Engineer: What is the target?

Analyst: CIC11C00000002509, a protein from [Candida] intermedia, or possibly one domain of it. The site spans several strands and their neighbouring loops, and the binder is a nanobody. All structures and binding effects here are computed rather than measured, and may be mistaken.

Engineer: Here are the sequences, numbered sequentially rather than by an antibody scheme.

Target: MDAASVRVNSTTLREFAGRIVRVVGKVESFDGASELARLNAGGPVDVLVPPGSHLEEGKIYEIIGKASVSDFKINAYSMLEVSDNTNLDVANKLATYVQKVPELFYST

Starting binder: QVQLQESGGGLVQAGGSLRLSCAASGTSDSFSWMGWYRQAPGKERELVAGIYLGGNANYADSVKSRFTISRDNAKNTVYLQMNSLKPEDTAVYYCAARDLDRPGYTYWGQGTQVTVSS

Modelled complex:
């Protein structure tokens, strides 16, 4: 079993630096040369993707990766395009609630 | 210290097959991504195939349907099955792995020669 991931958004990400995190966001930009994607998940979140990856602007992805302790970029190791009908407001609220009652949202 | 060791290269007739392996040593940690690049004489190094820790794989258009990448996460090993080989596949093949903890940091193997004769 993989270690549990912590749901985050832009406002909660820094508190979970060094952890495996999960974020749902809409891609605002993707630069293949720098391997960097910027997602909107209640604000900007930067994701470093593996070589050969392509993220489509305007699409919504679920990203799992390790949050860097130095620059808070997410070093992604899994990404999944999710439906355009995904409720980003609900996803952001879930990330916020992890901060308030962390023991309810962790599976350690 | 992390080291990547390729094996399985060699000389093969066109239409034949080879299986490359790359084993990582010096760490028990997983890599976010492992993959294969190749470089033919006088050409730039190009990505051939890669595979995420989560299992998704990507391929260069020139090798789709002929090459298959896989990884054994417990062994920190990546494989490249190369079928229906063409003389254009002749190159040095390099294993690469991305560090999960250091964003953008890549480990490289020394390379293994693949030569496809007509």

Replacements are always in the binder, and the best design so far is the template. Take S32M, W33Y, G54D and G104Y. Trp33 rests on target Pro50 and Pro51, Gly54 hydrogen-bonds backbone to backbone with target Tyr77, and Ser32 and Gly104 only graze the target. Would this candidate hold more firmly?

Analyst: No, far less firmly, by prediction. No reliable pose emerges, so the contacts cannot identify a culprit.

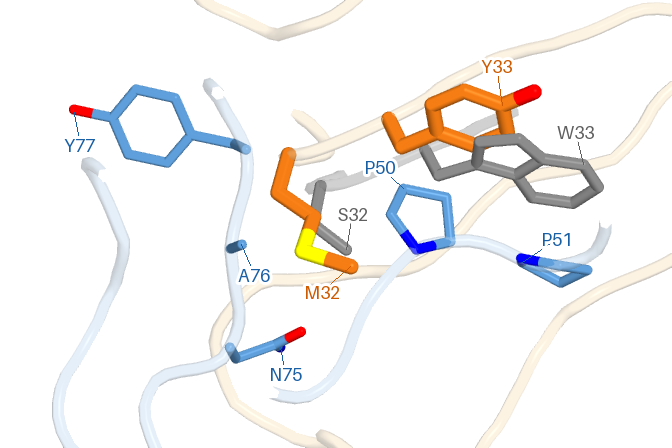
S32M and W33Y near target Pro50, Pro51 and Tyr77, with old side chains gray, new ones orange and target residues blue. Dashes in these pictures mark polar contacts in a single prediction; the discussion ignores those that don't recur across predictions.

Engineer: Which way do S32R, L53G and L100E shift affinity? Ser32 brushes target Tyr77 and Leu53 leans on it. Leu100 packs against target Lys66 and Tyr77, its backbone bonding to target Asn75.

Analyst: Sharply downward, with no convincing predicted pose. New charges beside an aromatic ring may be costly.

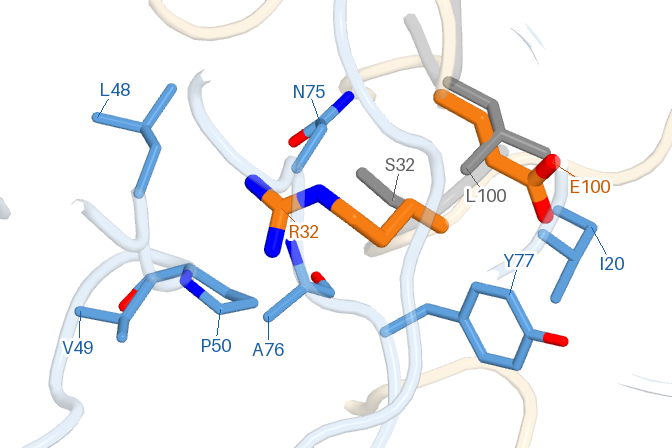
L100E and S32R near target Asn75 and Tyr77, overlaid on the template's pose.

Engineer: Should we expect improvement from W33L, R98L and L100F? Trp33 covers the target's prolines, Leu100 meets its Lys66 and Tyr77, and Arg98 forms a salt bridge with its Glu35.

Analyst: No, expect a steep decline and an uncertain pose. Leucine cannot supply that salt bridge, which may contribute.

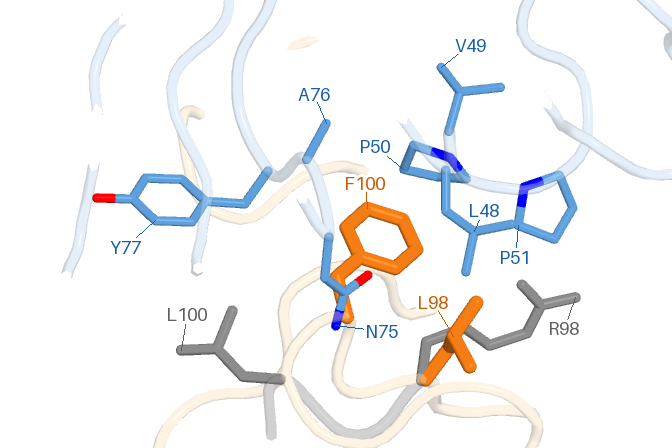
L100F and R98L near target Pro51 and Tyr77, overlaid on the template's pose.

Engineer: Is the S32N, L53F, L100Y, P103K candidate stronger? The first three positions border target Tyr77, while Pro103 sits against target Asn75.

Analyst: No, it is predicted to be much weaker, without a dependable pose. Two added rings might crowd the target's tyrosine.

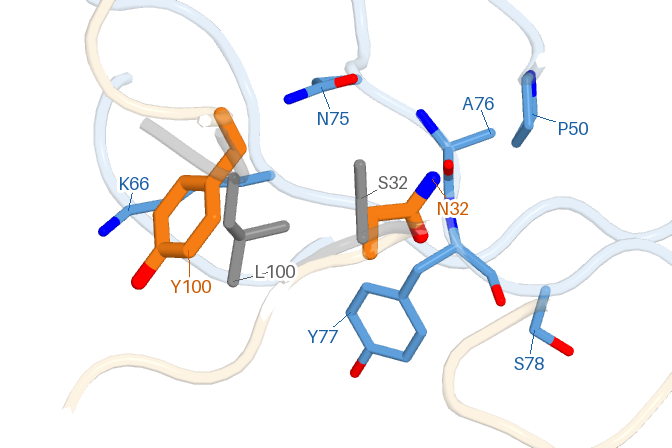
L100Y and S32N near target Lys66 and Tyr77, overlaid on the template's pose.

Engineer: Estimate the effect of W33Y, L53G and N56G. Trp33 touches both target prolines, Leu53 contacts target Tyr77, and Asn56 skims target Met79.

Analyst: They likely improve binding, and this becomes the template. Gly53 makes backbone hydrogen bonds with target Tyr77, perhaps because losing the side chain lets CDR2 approach the strand. Tyr33 keeps target Pro50, Gly56 has no steady contact, and framework Tyr37 reaches target Pro51. No single replacement can claim the gain.

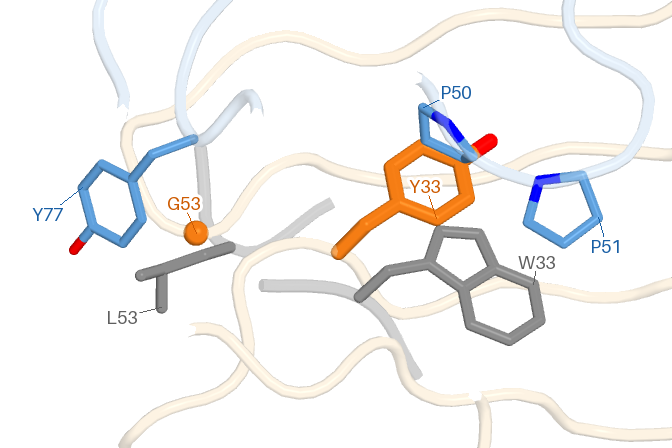
W33Y and L53G beside target Pro50, Pro51 and Tyr77.

Engineer: Would Y33Q, G53R and D99R tighten the hold? Tyr33 lies on target Pro50, while the backbones of Gly53 and Asp99 bond to target Tyr77 and Asn75, respectively.

Analyst: No, the predicted hold is far looser and the pose unresolved. Losing the ring over the proline or crowding the backbone pairing could each matter.

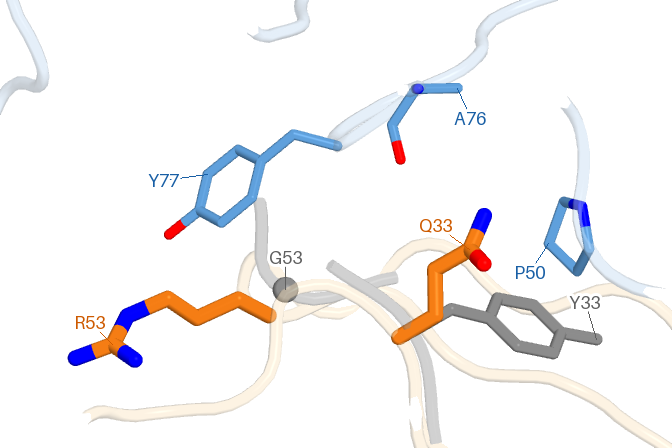
Y33Q and G53R near target Pro50 and Tyr77, overlaid on the template's pose.

Engineer: Where do S32E, Y33W and G53L move affinity? Ser32 now packs against target Tyr77, Gly53 pairs with its backbone, and Tyr33 meets target Pro50.

Analyst: It likely drops steeply, with no trustworthy pose. Trp33 and Leu53 coexisted in the starting design, so suspicion leans toward Glu32, though the background differs too.

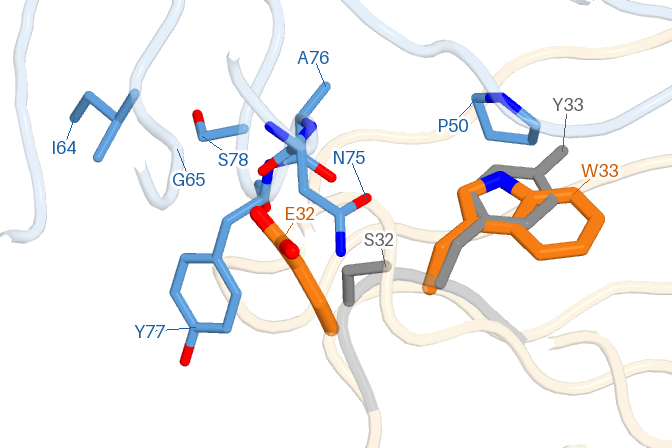
S32E and Y33W near target Pro50 and Tyr77, overlaid on the template's pose.

Engineer: Should Y52M, G56N and P103Q help? Tyr52 spans target Pro50 and Ala76 through Met79, Gly56 has no regular partner, and Pro103 grazes target Leu48 and Asn75.

Analyst: Yes, improvement is expected, and all three enter the template. Flexible Met52 covers the same patch. Asn56 hydrogen-bonds to the backbone of target Met79, and Gln103 to target Ser68 and Ser70. Binder Ser32 trades its packing for a bond to target Asn75, while Tyr37 loses target Pro51. The added polar contacts plausibly help together.

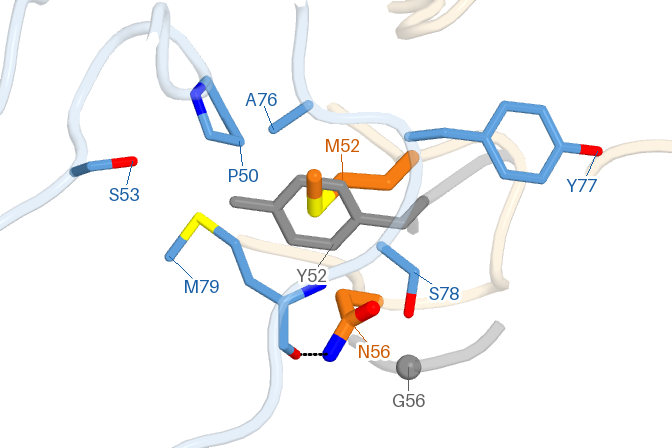
Y52M and G56N beside target Pro50 and Ala76 through Met79.

Engineer: Do M52F, G54D and R98Q make a stronger binder? Met52 covers that patch and Gly54 pairs with target Tyr77. Arg98 engages target Glu35, Leu48, Pro51 and the Val49 backbone.

Analyst: No, a much weaker one is predicted, with no credible pose. Tyrosine fitted at 52 earlier, so the lost positive charge or the new aspartate seems likelier to blame.

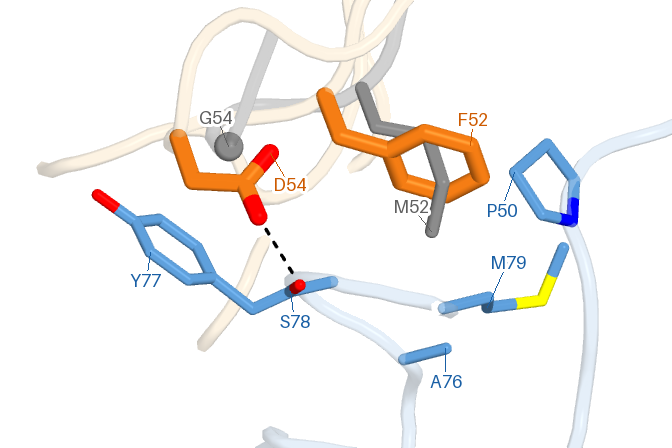
M52F and G54D near target Pro50, Tyr77 and Met79.

Engineer: How do you rate S32I, L100P and D101Y? Ser32 and the Leu100 backbone bond to target Asn75, and Asp101 forms a salt bridge with target Lys66.

Analyst: They likely impair binding severely, leaving the pose uncertain. Isoleucine lacks the hydroxyl, proline the backbone NH, and tyrosine the charge, so several polar links are at risk.

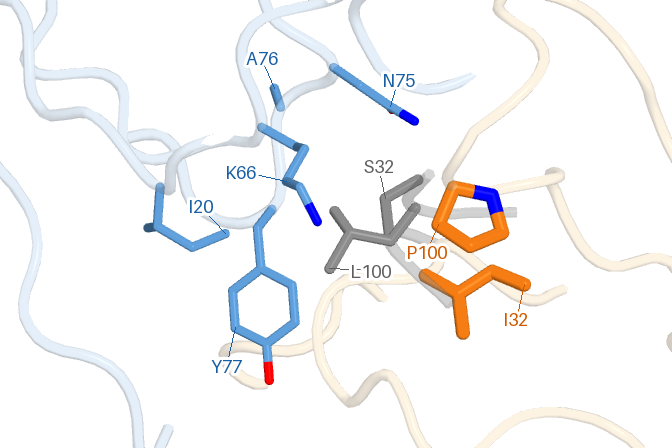
L100P and S32I near target Lys66, Asn75 and Tyr77, overlaid on the template's pose.

Engineer: Would S32G, Y33D and D101K grip more firmly? Ser32 bonds to target Asn75, Tyr33 covers both target prolines, and Asp101 pairs with target Lys66.

Analyst: No, far less firmly in the prediction, which finds no secure pose. Lys101 could repel the target's lysine, and aspartate offers prolines little to pack against.

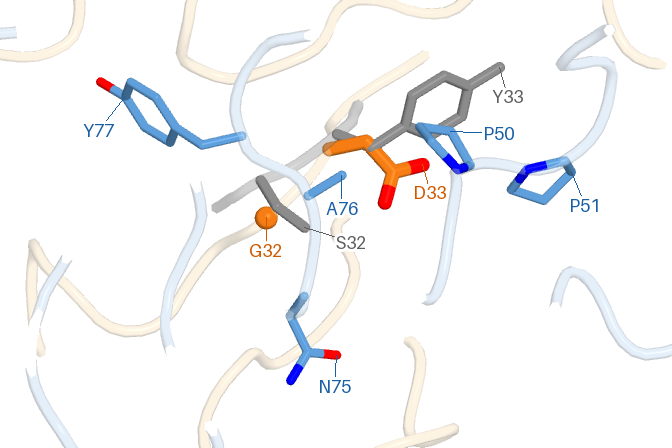
Y33D and S32G near target Pro50, Pro51 and Asn75.

Engineer: Predict the direction for M52N, G53Y, N58I and D101Y. Met52 and Gly53 lie along target Tyr77, Asn58 bonds to the backbone of target Pro51, and Asp101 meets target Lys66.

Analyst: Affinity likely falls a long way, and no clear pose remains. Nonpolar packing and a salt bridge may go together.

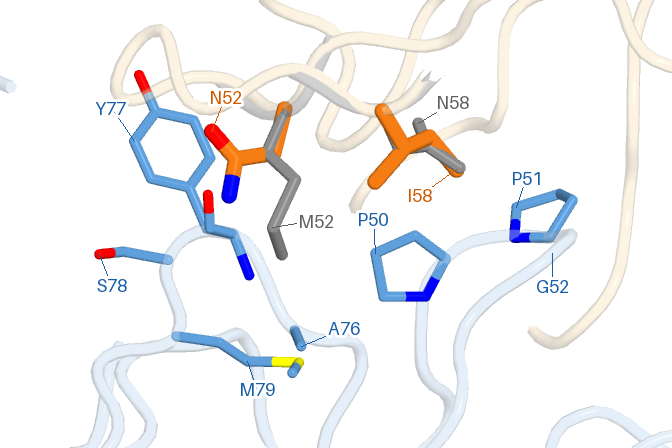
M52N and N58I near target Pro50, Pro51 and Tyr77, overlaid on the template's pose.

Engineer: Should we expect gains from G54W, R98L, L100D and D101S? Gly54 and Leu100 contact target Tyr77, while Arg98 and Asp101 pair with target Glu35 and Lys66.

Analyst: No, expect a large decline with no settled pose. Removing both salt bridges is a plausible cause.

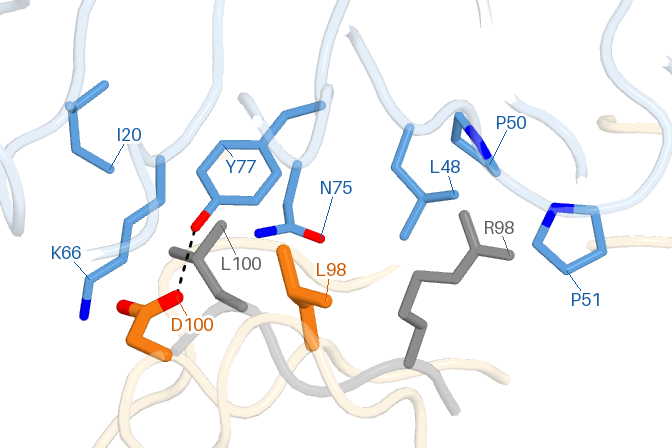
R98L and L100D near target Pro51, Lys66 and Tyr77.

Engineer: Is the F31M, Y33W, G54L, A57T candidate stronger? Phe31 grazes target Tyr77, Gly54 pairs with its backbone, Tyr33 covers the target prolines, and Ala57 has no steady contact.

Analyst: Yes, it is predicted stronger and becomes the template. Leu54 keeps the backbone bond and adds packing on target Tyr77 and Ser78, which may explain the gain, though it is not tested alone. Trp33 covers both prolines, Met31 only grazes, and Thr57 stays clear. Binder Ser32 regains its packing, while Gly53 and Asn58 each lose a hydrogen bond.

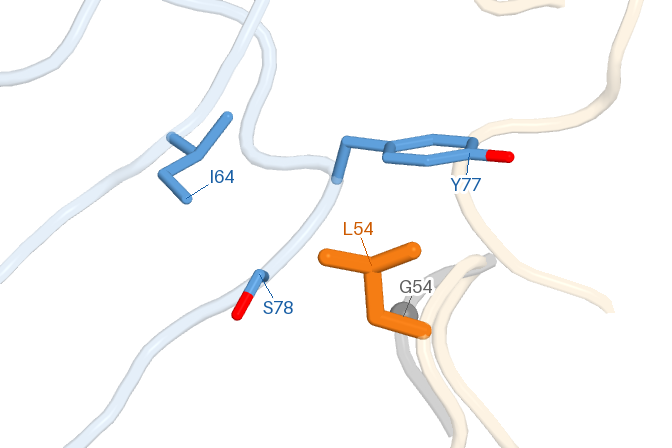
G54L beside target Ile64, Tyr77 and Ser78.

Engineer: What is your estimate for G53F, N58Q and R98F? Gly53 still pairs with target Tyr77, Asn58 brushes target Pro51 and Gly52, and Arg98 engages target Glu35, Leu48 and Val49.

Analyst: They likely impair binding badly, and the pose is unreliable. Phenylalanine could crowd the strand at 53 and cannot reproduce arginine's polar bonds at 98.

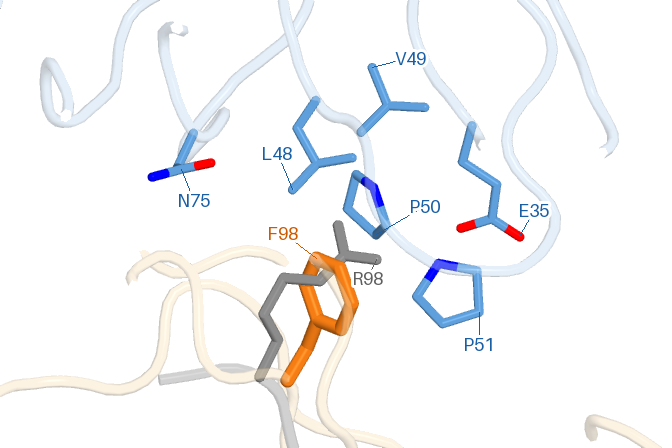
R98F near target Glu35, Leu48 and Val49.

Engineer: Would S32L, W33M and Q103F hold more firmly? Ser32 touches target Asn75 and Tyr77, Trp33 covers the target prolines, and Gln103 bonds to target Ser70.

Analyst: No, the predicted hold is far weaker, and the pose shifts. Phe103 packs against target Leu48, Ser68, Lys73 and Asn75, and Met33 against target Pro50 and Tyr77. But Leu32 loses steady contact, and Met52 slips off target Ala76 and Tyr77. The new packing apparently cannot compensate.

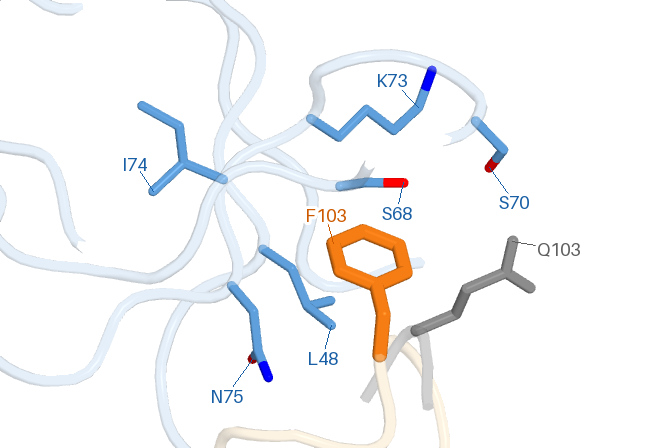
Q103F near target Leu48, Ser68, Lys73 and Asn75.

Engineer: Which way do S32I, N56T and L100Y shift affinity? Ser32 and Leu100 both contact target Asn75 and Tyr77, and Asn56 bonds to the backbone of target Met79.

Analyst: Likely far downward, with no believable pose. Larger side chains at 32 and 100 may not fit, and threonine may fall short of its partner.

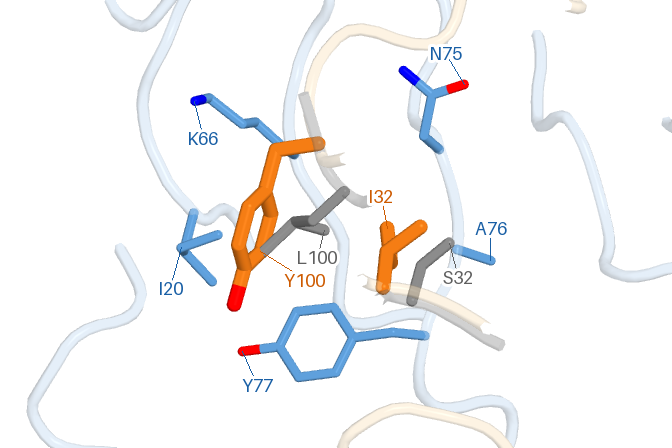
L100Y and S32I near target Lys66, Asn75 and Tyr77.

Engineer: Which design comes out best overall?

Analyst: The template carrying F31M, Y52M, L53G, G54L, A57T and P103Q, with Trp33 and Asn56 restored. Its modelled interface is confident, and it is predicted to bind far better than the start.

Final binder: QVQLQESGGGLVQAGGSLRLSCAASGTSDSMSWMGWYRQAPGKERELVAGIMGLGNTNYADSVKSRFTISRDNAKNTVYLQMNSLKPEDTAVYYCAARDLDRQGYTYWGQGTQVTVSS

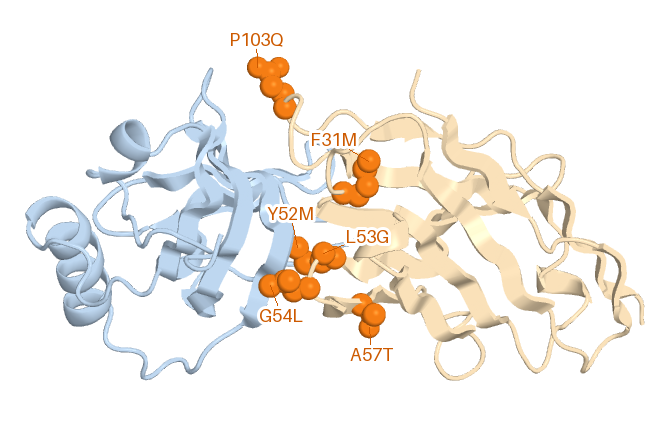
The whole final complex, with the target pale blue, the binder pale orange, and side chains differing from the start as orange spheres.

Engineer: So what does this target want from a binder?

Analyst: The predictions favor backbone pairing with target Tyr77 through Gly53 and Leu54, with nonpolar packing from Met52, Leu54 and Leu100. They favor tryptophan or tyrosine at 33 over target Pro50 and Pro51, and complementary charges, Arg98 for target Glu35 and Asp101 for target Lys66. Ser32 and the backbone at 99 and 100 hydrogen-bond to target Asn75, while the amides of Asn56 and Gln103 reach target Met79 and Ser70.

They disfavor bulk at 53, a nonaromatic residue at 33, and replacing Ser32, Arg98, Leu100 or Asp101. Every candidate changes several positions at once, so these preferences remain inferences.